# Designing a minibinder against bleomycin resistance protein

Target, bleomycin resistance protein: MSITKPILRIFDYDKAIEFYINWLGFKTDWEHKPEGVPVYIQISMRDVVLYLSEHHGDASPGSHIAIDDFSELRDYHAHLIAKKYKYNRPGLEVPEWNDRAITMTVHDPFGNRLTFSEELKR

Starting binder: DNEFLRYYSEEEIERIIRMLRSEIEYVRNRASSLSPAEKQRAVEDIRRELAFFERALNLARQQ

The predicted pose of the binder on its target:
């Protein structure tokens, strides 16, 4: 069984930790952080697994990750708002193309976006 | 664009610029496994990132 792990471009380890770990609630699975070498990290939350790389050859900025079927998205959103993260205060939206869903989009410090969505029962 | 700049102080942008310039020098001088064409493509990729942060620095200094 294969597992997909998107690789996201980052430019600063501390800002990545602040955004992905401290605010969004991902955990660090492992990291490769030798002195003088670009950092490479695997992070996860629930079944979402991502790589973050400071290496220019591994990824370019501007990636958009969609995370569908994210259960309890309203509670997660409320949790994120309660943390009062300095740089981002996302809303919950109903997309025009699906009035039975809610979405939340966050922008990381490196030009990447994550969109969480959940389909609601009426 | 203003939303992106909120993440960074001027000093942080300057550090990223220095890091990218250092990476260009590494590719040119030390990346022995790359052909000359591969080195040129890598330098161009890094220069696009560098140009973005140089523009961000100019905007930050004008605030």
């Amino acid at each position: 069984m294969s597992i997909t792990k998107p690789i996201l471009r980052i430019f600063d380890y501390d800002k990545a930790i602040e955004f992905y770990i401290n605010w969004l609630g991902f955990k660090t699975d492992w990291e490769h952080k030798p002195e003088g070498v670009p950092v490479y990290i695997q992070i996860s939350m629930r079944d979402v697994v991502l790589y973050l790389s400071e290496h220019h050859g591994d990824a370019s900025p501007g990636s958009h990750i969609a995370i569908d079927d994210f259960s309890e998205l309203r509670d997660y959103h409320a949790h994120l708002i309660a943390k009062k993260y300095k740089y981002n205060r996302p809303g919950l939206e109903v997309p025009e193309w699906n009035d039975r869903a809610i979405t939340m989009t966050v922008h990381d410090p490196f030009g990447n976006r994550l969109t969480f969505s959940e389909e609601l029962k009426r | 664009d203003n939303e992106f700049l909120r993440y960074y102080s001027e000093e942080e942008i300057e550090r990223i610029i220095r890091m990218l310039r250092s990476e260009i020098e590494y590719v040119r001088n030390r990346a022995s496994s790359l052909s000359p064409a591969e080195k040129q493509r890598a330098v161009e990729d890094i220069r696009r990132e560098l140009a973005f942060f140089e523009r961000a620095l100019n905007l930050a200094r004008q605030q």

Every structure and every effect on binding described here is a computational prediction, not a measurement.

## I46S/F53V

Does the I46S/F53V mutant hold onto the target as well as its parent, the starting binder?

Result: No, it is predicted to hold on less well, and the parent stays. In the binder's second helix, I46 rests against target H56 and F53 against target F11. Smaller side chains probably weaken this packing, although the mutant cannot be placed reliably on the target.

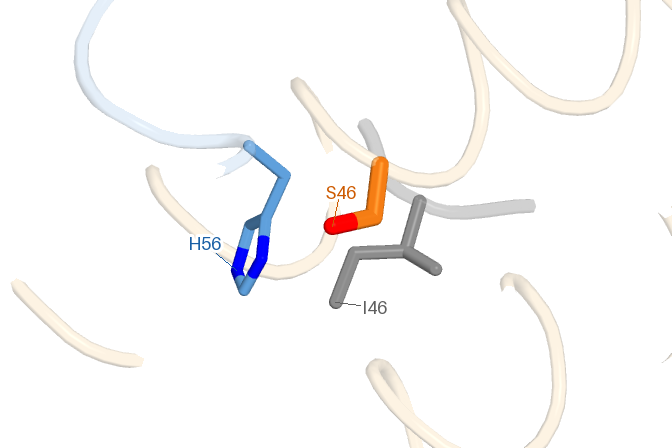
I46S beside target H56, with the old side chain in gray, the new one in orange and the target in blue. Here and below, any dashes link polar atoms that lie close in one sampled model; a bond that most other predictions lack is treated as absent in the text.

## E12Y

Does the binder bind the target better with E12Y?

Result: No, predicted binding is worse, so E12 stays. This first-helix glutamate forms a salt bridge with target K15. The mutant's pose is uncertain, but neutral tyrosine cannot replace the charge pairing.

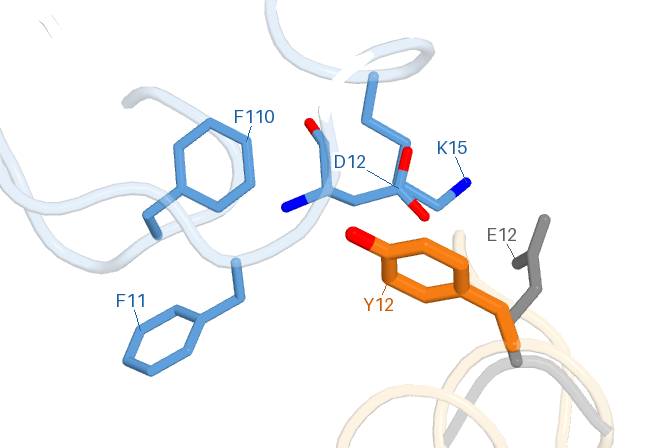
E12Y overlaid on the parent's pose, near target F11, D12, K15 and F110.

## Y7R/F53P

With Y7R/F53P, does the binder become less sticky toward the target?

Result: Yes, it is predicted to be far less sticky, and is dropped. The parent's loop residue Y7 nestles among target Y85, Y87, D108 and P109, hydrogen bonding to target N88 and the backbone of target H107. Arginine may fit this pocket poorly, while proline may distort the second helix. No dependable pose emerges, and the two effects cannot be separated.

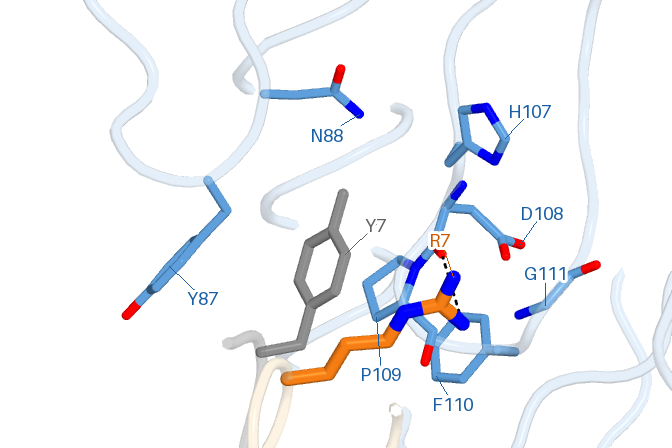
Y7R near target Y87, N88, H107, D108 and P109.

## Y7V/I16W/I46V

What is the effect of Y7V/I16W/I46V on binding?

Result: Negative, by a large predicted margin, so the parent stays. Valine removes the binder's Y7 ring and shortens its reach toward target H56 at position 46. Tryptophan may crowd target F11, which first-helix I16 touches. With the mutant's placement unresolved, these remain possibilities.

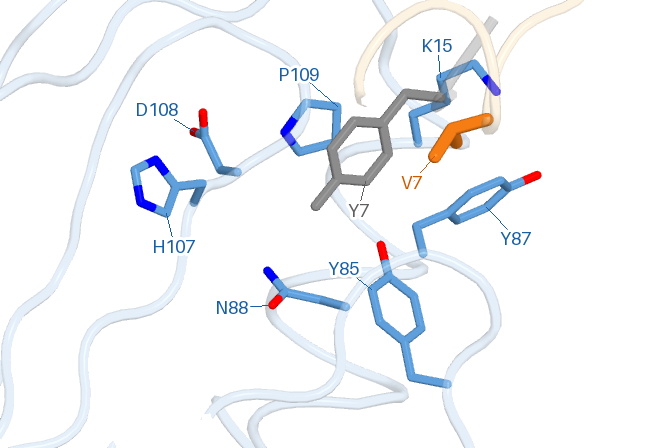
Y7V overlaid on the parent's pose, near target Y85, Y87, N88 and P109.

## E12F

What does E12F do to affinity for the target?

Result: It greatly lowers predicted affinity and is not kept. Like tyrosine, phenylalanine cannot form the salt bridge to target K15. Both mutants suggest that binder position 12 prefers negative charge to an aromatic ring, but their uncertain poses do not explain why phenylalanine fares worse.

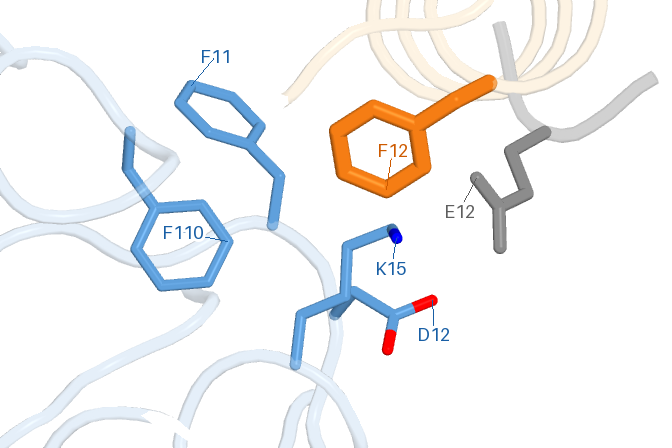
E12F near target F11, D12, K15 and F110.

## Y7S/E23R

Does Y7S/E23R reduce the binder's affinity for the target?

Result: Yes, predicted affinity decreases, and the parent stays. Serine is probably too short to fill the pocket occupied by binder Y7, while E23R reverses a first-helix charge beside target H56. Either could contribute, and the mutant's contacts cannot be assigned reliably.

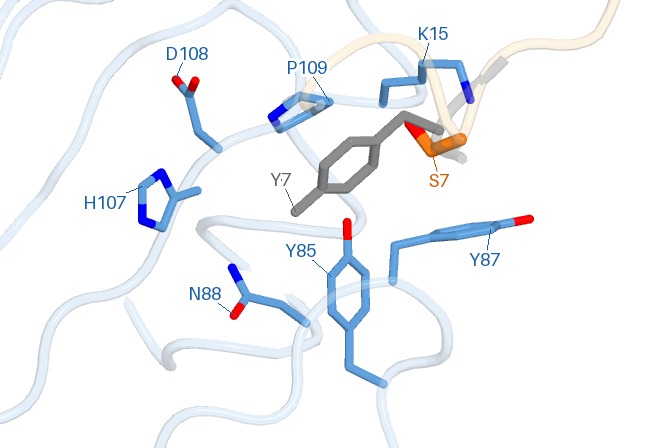
Y7S near target Y85, Y87, N88 and P109.

## R15V/E23D

Does the R15V/E23D mutant hold onto the target as well as the parent?

Result: No, its predicted hold is weaker, and it is set aside. In the first helix, valine cannot keep R15's salt bridge to target D12, and aspartate shortens the side chain that meets target H56. The pose is too uncertain to show what happens at either site.

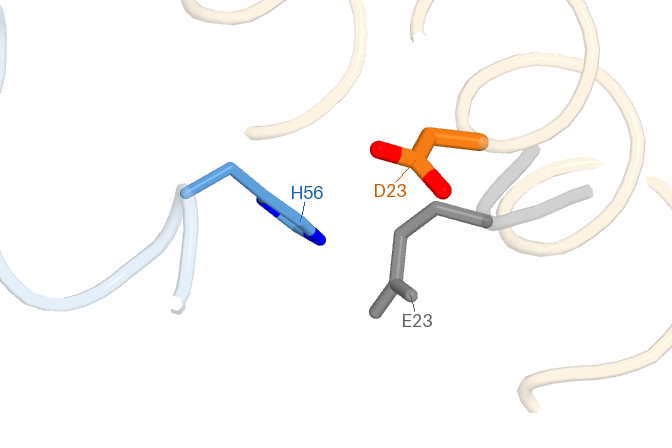
E23D beside target H56.

## F4M

Does the binder bind the target better with F4M?

Result: Yes, predicted binding is better, and this mutant becomes the parent. In the binder's N-terminal loop, F4 touches only target P109, whereas M4 reaches target P109, F110 and G111. Binder E3 also gains contact with target H107, and binder Y7 with target F19. Flexible methionine may let the loop settle more closely than a rigid ring does.

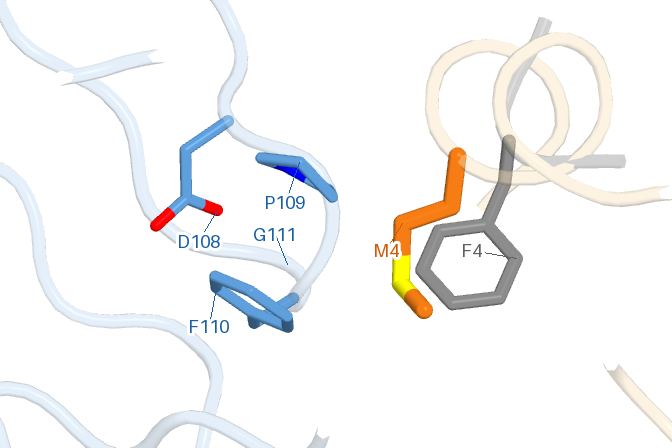
F4M near target D108, P109, F110 and G111.

## E3P

With E3P, does the binder become less sticky toward the target?

Result: No, it is predicted to be about equally sticky, and the parent keeps E3. Both residues lean against target H107, suggesting that this loop contact does not depend on charge.

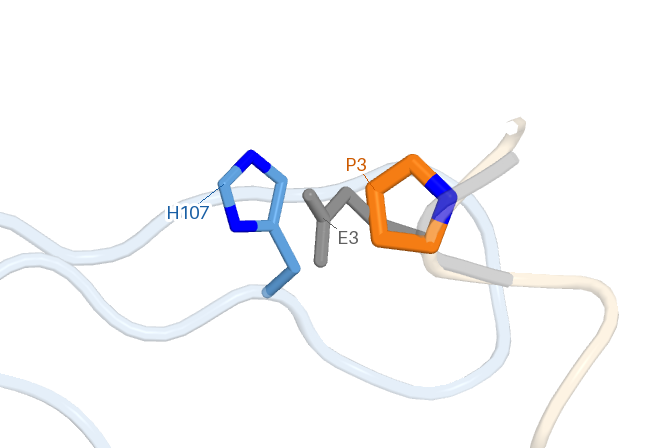
E3P beside target H107.

## F53V

What is the effect of F53V on binding?

Result: Negative in the prediction, so F53 stays. Its ring packs against target F11, which valine only grazes. Tested alone this time, the substitution suggests that the second helix needs a large hydrophobic side chain here to span the gap.

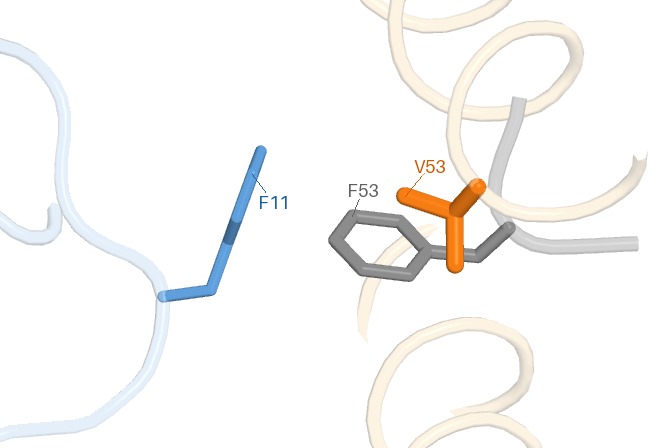
F53V beside target F11.

## D45K/I46L

What does D45K/I46L do to affinity for the target?

Result: It raises predicted affinity, and both second-helix substitutions carry forward. D45 has no stable partner, whereas K45 hydrogen bonds to the backbones of target H56 and A59, and both hydrogen bonds and packs with target S60. L46 preserves the contact with target H56.

Lysine's long reach may outweigh its closeness to positively charged target R9 and the lost contact between binder E49 and target P61, though leucine could also contribute.

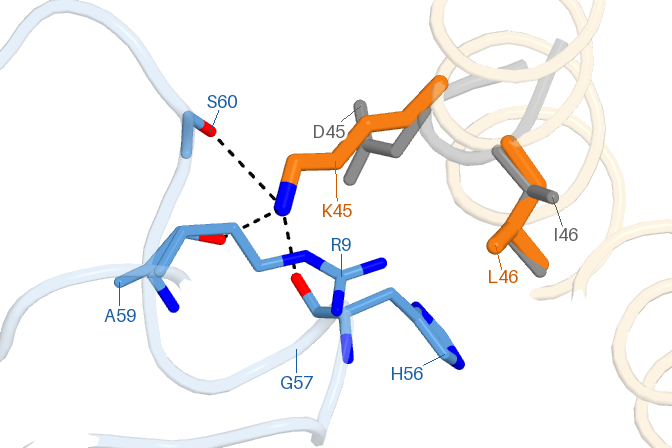
D45K/I46L near target R9, H56, G57, A59 and S60.

## M19R

Does M19R reduce the binder's affinity for the target?

Result: No, predicted affinity increases, giving a new parent. First-helix M19 lies against target F11. Arginine instead hydrogen bonds to that residue's backbone and forms a salt bridge with target D12, which binder I16 now touches too. A long, positive hydrogen bond donor seems to suit this polar edge of a hydrophobic patch.

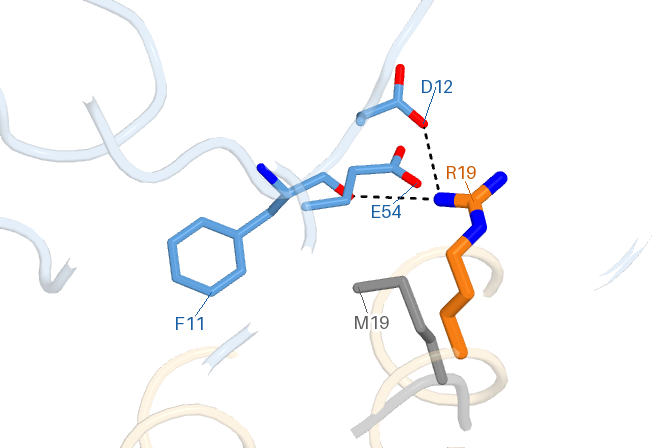
M19R near target F11, D12 and E54.

## I16V/F52M

Does the I16V/F52M mutant hold onto the target as well as the parent?

Result: Yes, it is predicted to hold on even better, and becomes the parent. The smaller V16 keeps contact with target F11 but gives up target D12. In the second helix, F52 makes no lasting contact, while M52 settles against target F11 and P61.

Binder Y7, K45 and E49 also gain packing with target H107, H56 and P61, respectively. The pair may improve the overall fit, but neither substitution is tested alone.

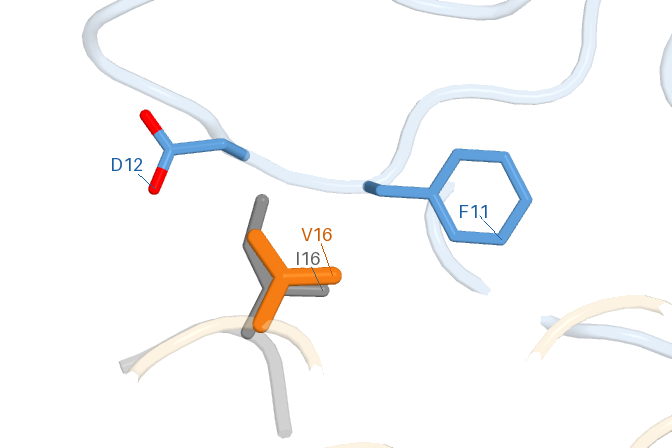
I16V near target F11 and D12.

## R6P/Y8W/P36E

Does the binder bind the target better with R6P/Y8W/P36E?

Result: Yes, predicted binding is better, and all three carry forward. In the binder's loop, Y8 packs against target K15 and P109. The broader W8 covers target D12, K15 and F110 and retains a hydrogen bond to the backbone of target P109. Binder position 6 still only brushes target Y87, and position 36 in the second helix has no regular partner either way.

Binder Y7 and L20 lose packing with target H107 and F11, respectively, and binder K45 loses its hydrogen bond to target A59. The larger ring may compensate, or proline may steady the loop, so the credit cannot be assigned.

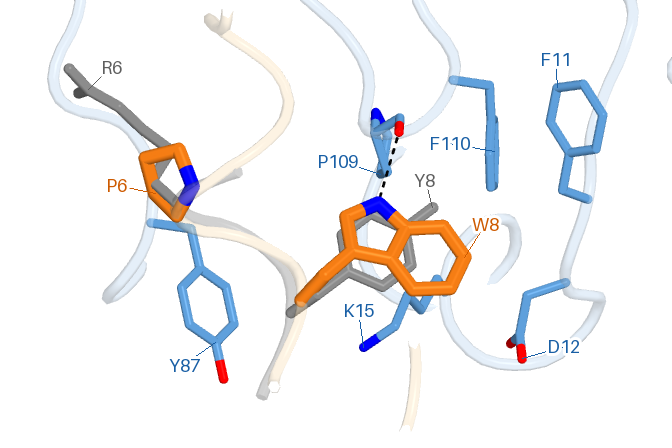
R6P/Y8W near target D12, K15, Y87, P109 and F110.

## Y7D/E23D/L46A

With Y7D/E23D/L46A, does the binder become less sticky toward the target?

Result: Yes, it is predicted to be far less sticky, and is dropped. D7 keeps a backbone hydrogen bond to target K15 and contact with target Y87, but loses the rest of the pocket and brings negative charge near target E18. A46 no longer reaches target H56, although D23 does. Binder E3, M4 and M52 also lose packing, and new contacts from binder K45 to target A59 and S60 apparently cannot compensate.

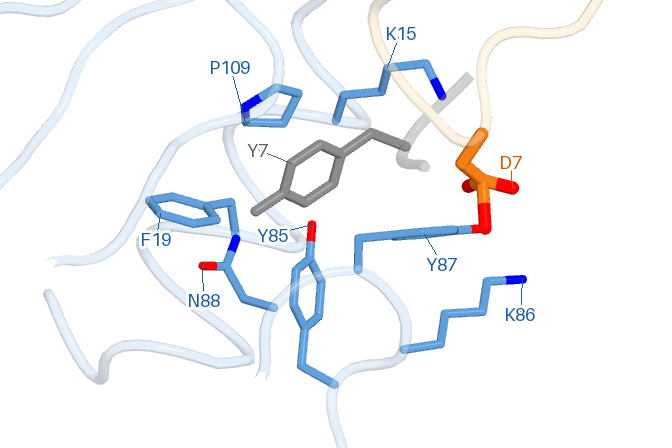
Y7D near target K15, F19, Y85, Y87 and N88.

## Y7A/K45N

What is the effect of Y7A/K45N on binding?

Result: Negative, as computed, and the parent stays. A7 retains the backbone hydrogen bond to target K15 and touches target Y87, as binder P6 now does, but tyrosine's wider packing and side-chain hydrogen bonds disappear. The shorter N45 loses the hydrogen bond to the backbone of target H56. Either loss could explain the decline.

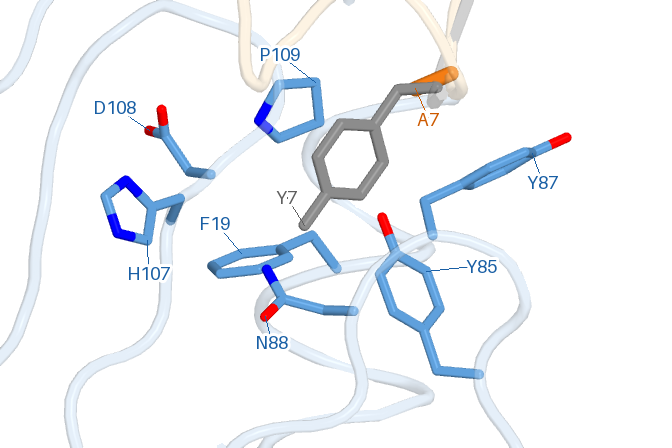
Y7A near target F19, Y85, Y87, N88 and P109.

## P6Y/K45H

What does P6Y/K45H do to affinity for the target?

Result: It lowers predicted affinity and is not kept. Y6, like proline, hardly reaches target Y87. H45 loses the hydrogen bond to target H56 and only skims target S60, while binder M4 loses contact with target P109. Lysine's reach again looks useful, though this pair does not isolate it.

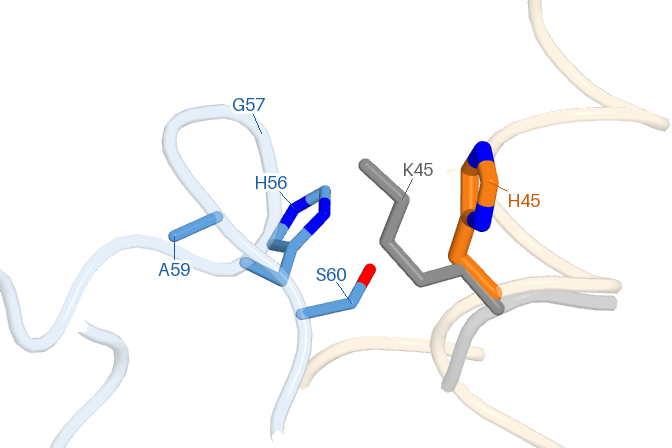
K45H near target H56, G57, A59 and S60.

## F4M/R6P/Y8W/I16V/M19R/P36E/D45K/I46L/F52M

The best design combines these substitutions. Its predicted binding is far better than the starting binder's, and its interface is modelled with confidence.

Final binder: DNEMLPYWSEEEIERVIRRLRSEIEYVRNRASSLSEAEKQRAVEKLRRELAMFERALNLARQQ

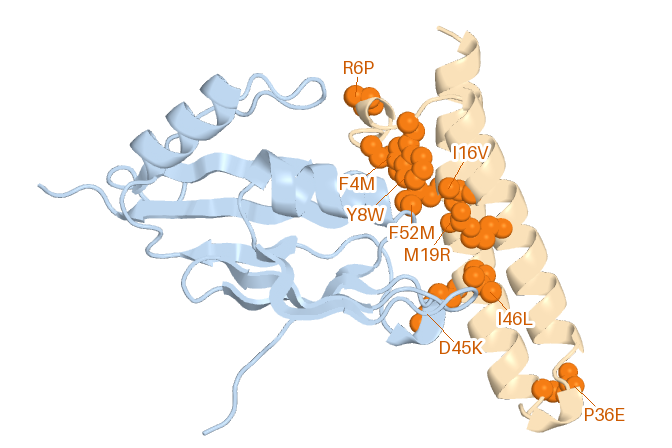
The final complex, with the target in pale blue, the binder in pale orange and substituted side chains as orange spheres.

## What this target wants from a binder

In the binder's loop, the predictions favor tyrosine at position 7, where its ring and hydroxyl suit the pocket around target Y87, N88 and P109. They also favor flexible methionine at 4 and, as part of a combined change, tryptophan at 8.

On the binder's helices, they favor hydrophobic V16, M52 and F53 around target F11, with L46 against target H56. Long charged side chains complete the interface: binder E12 and E49 pair with target K15 and R9, while binder R19 and K45 hydrogen bond to the backbones of target F11 and H56.

The predictions argue against aromatic residues at binder position 12 and against shrinking F53. Every mutant that replaces binder Y7 or K45 also fares worse, although always alongside other substitutions, so both are best kept.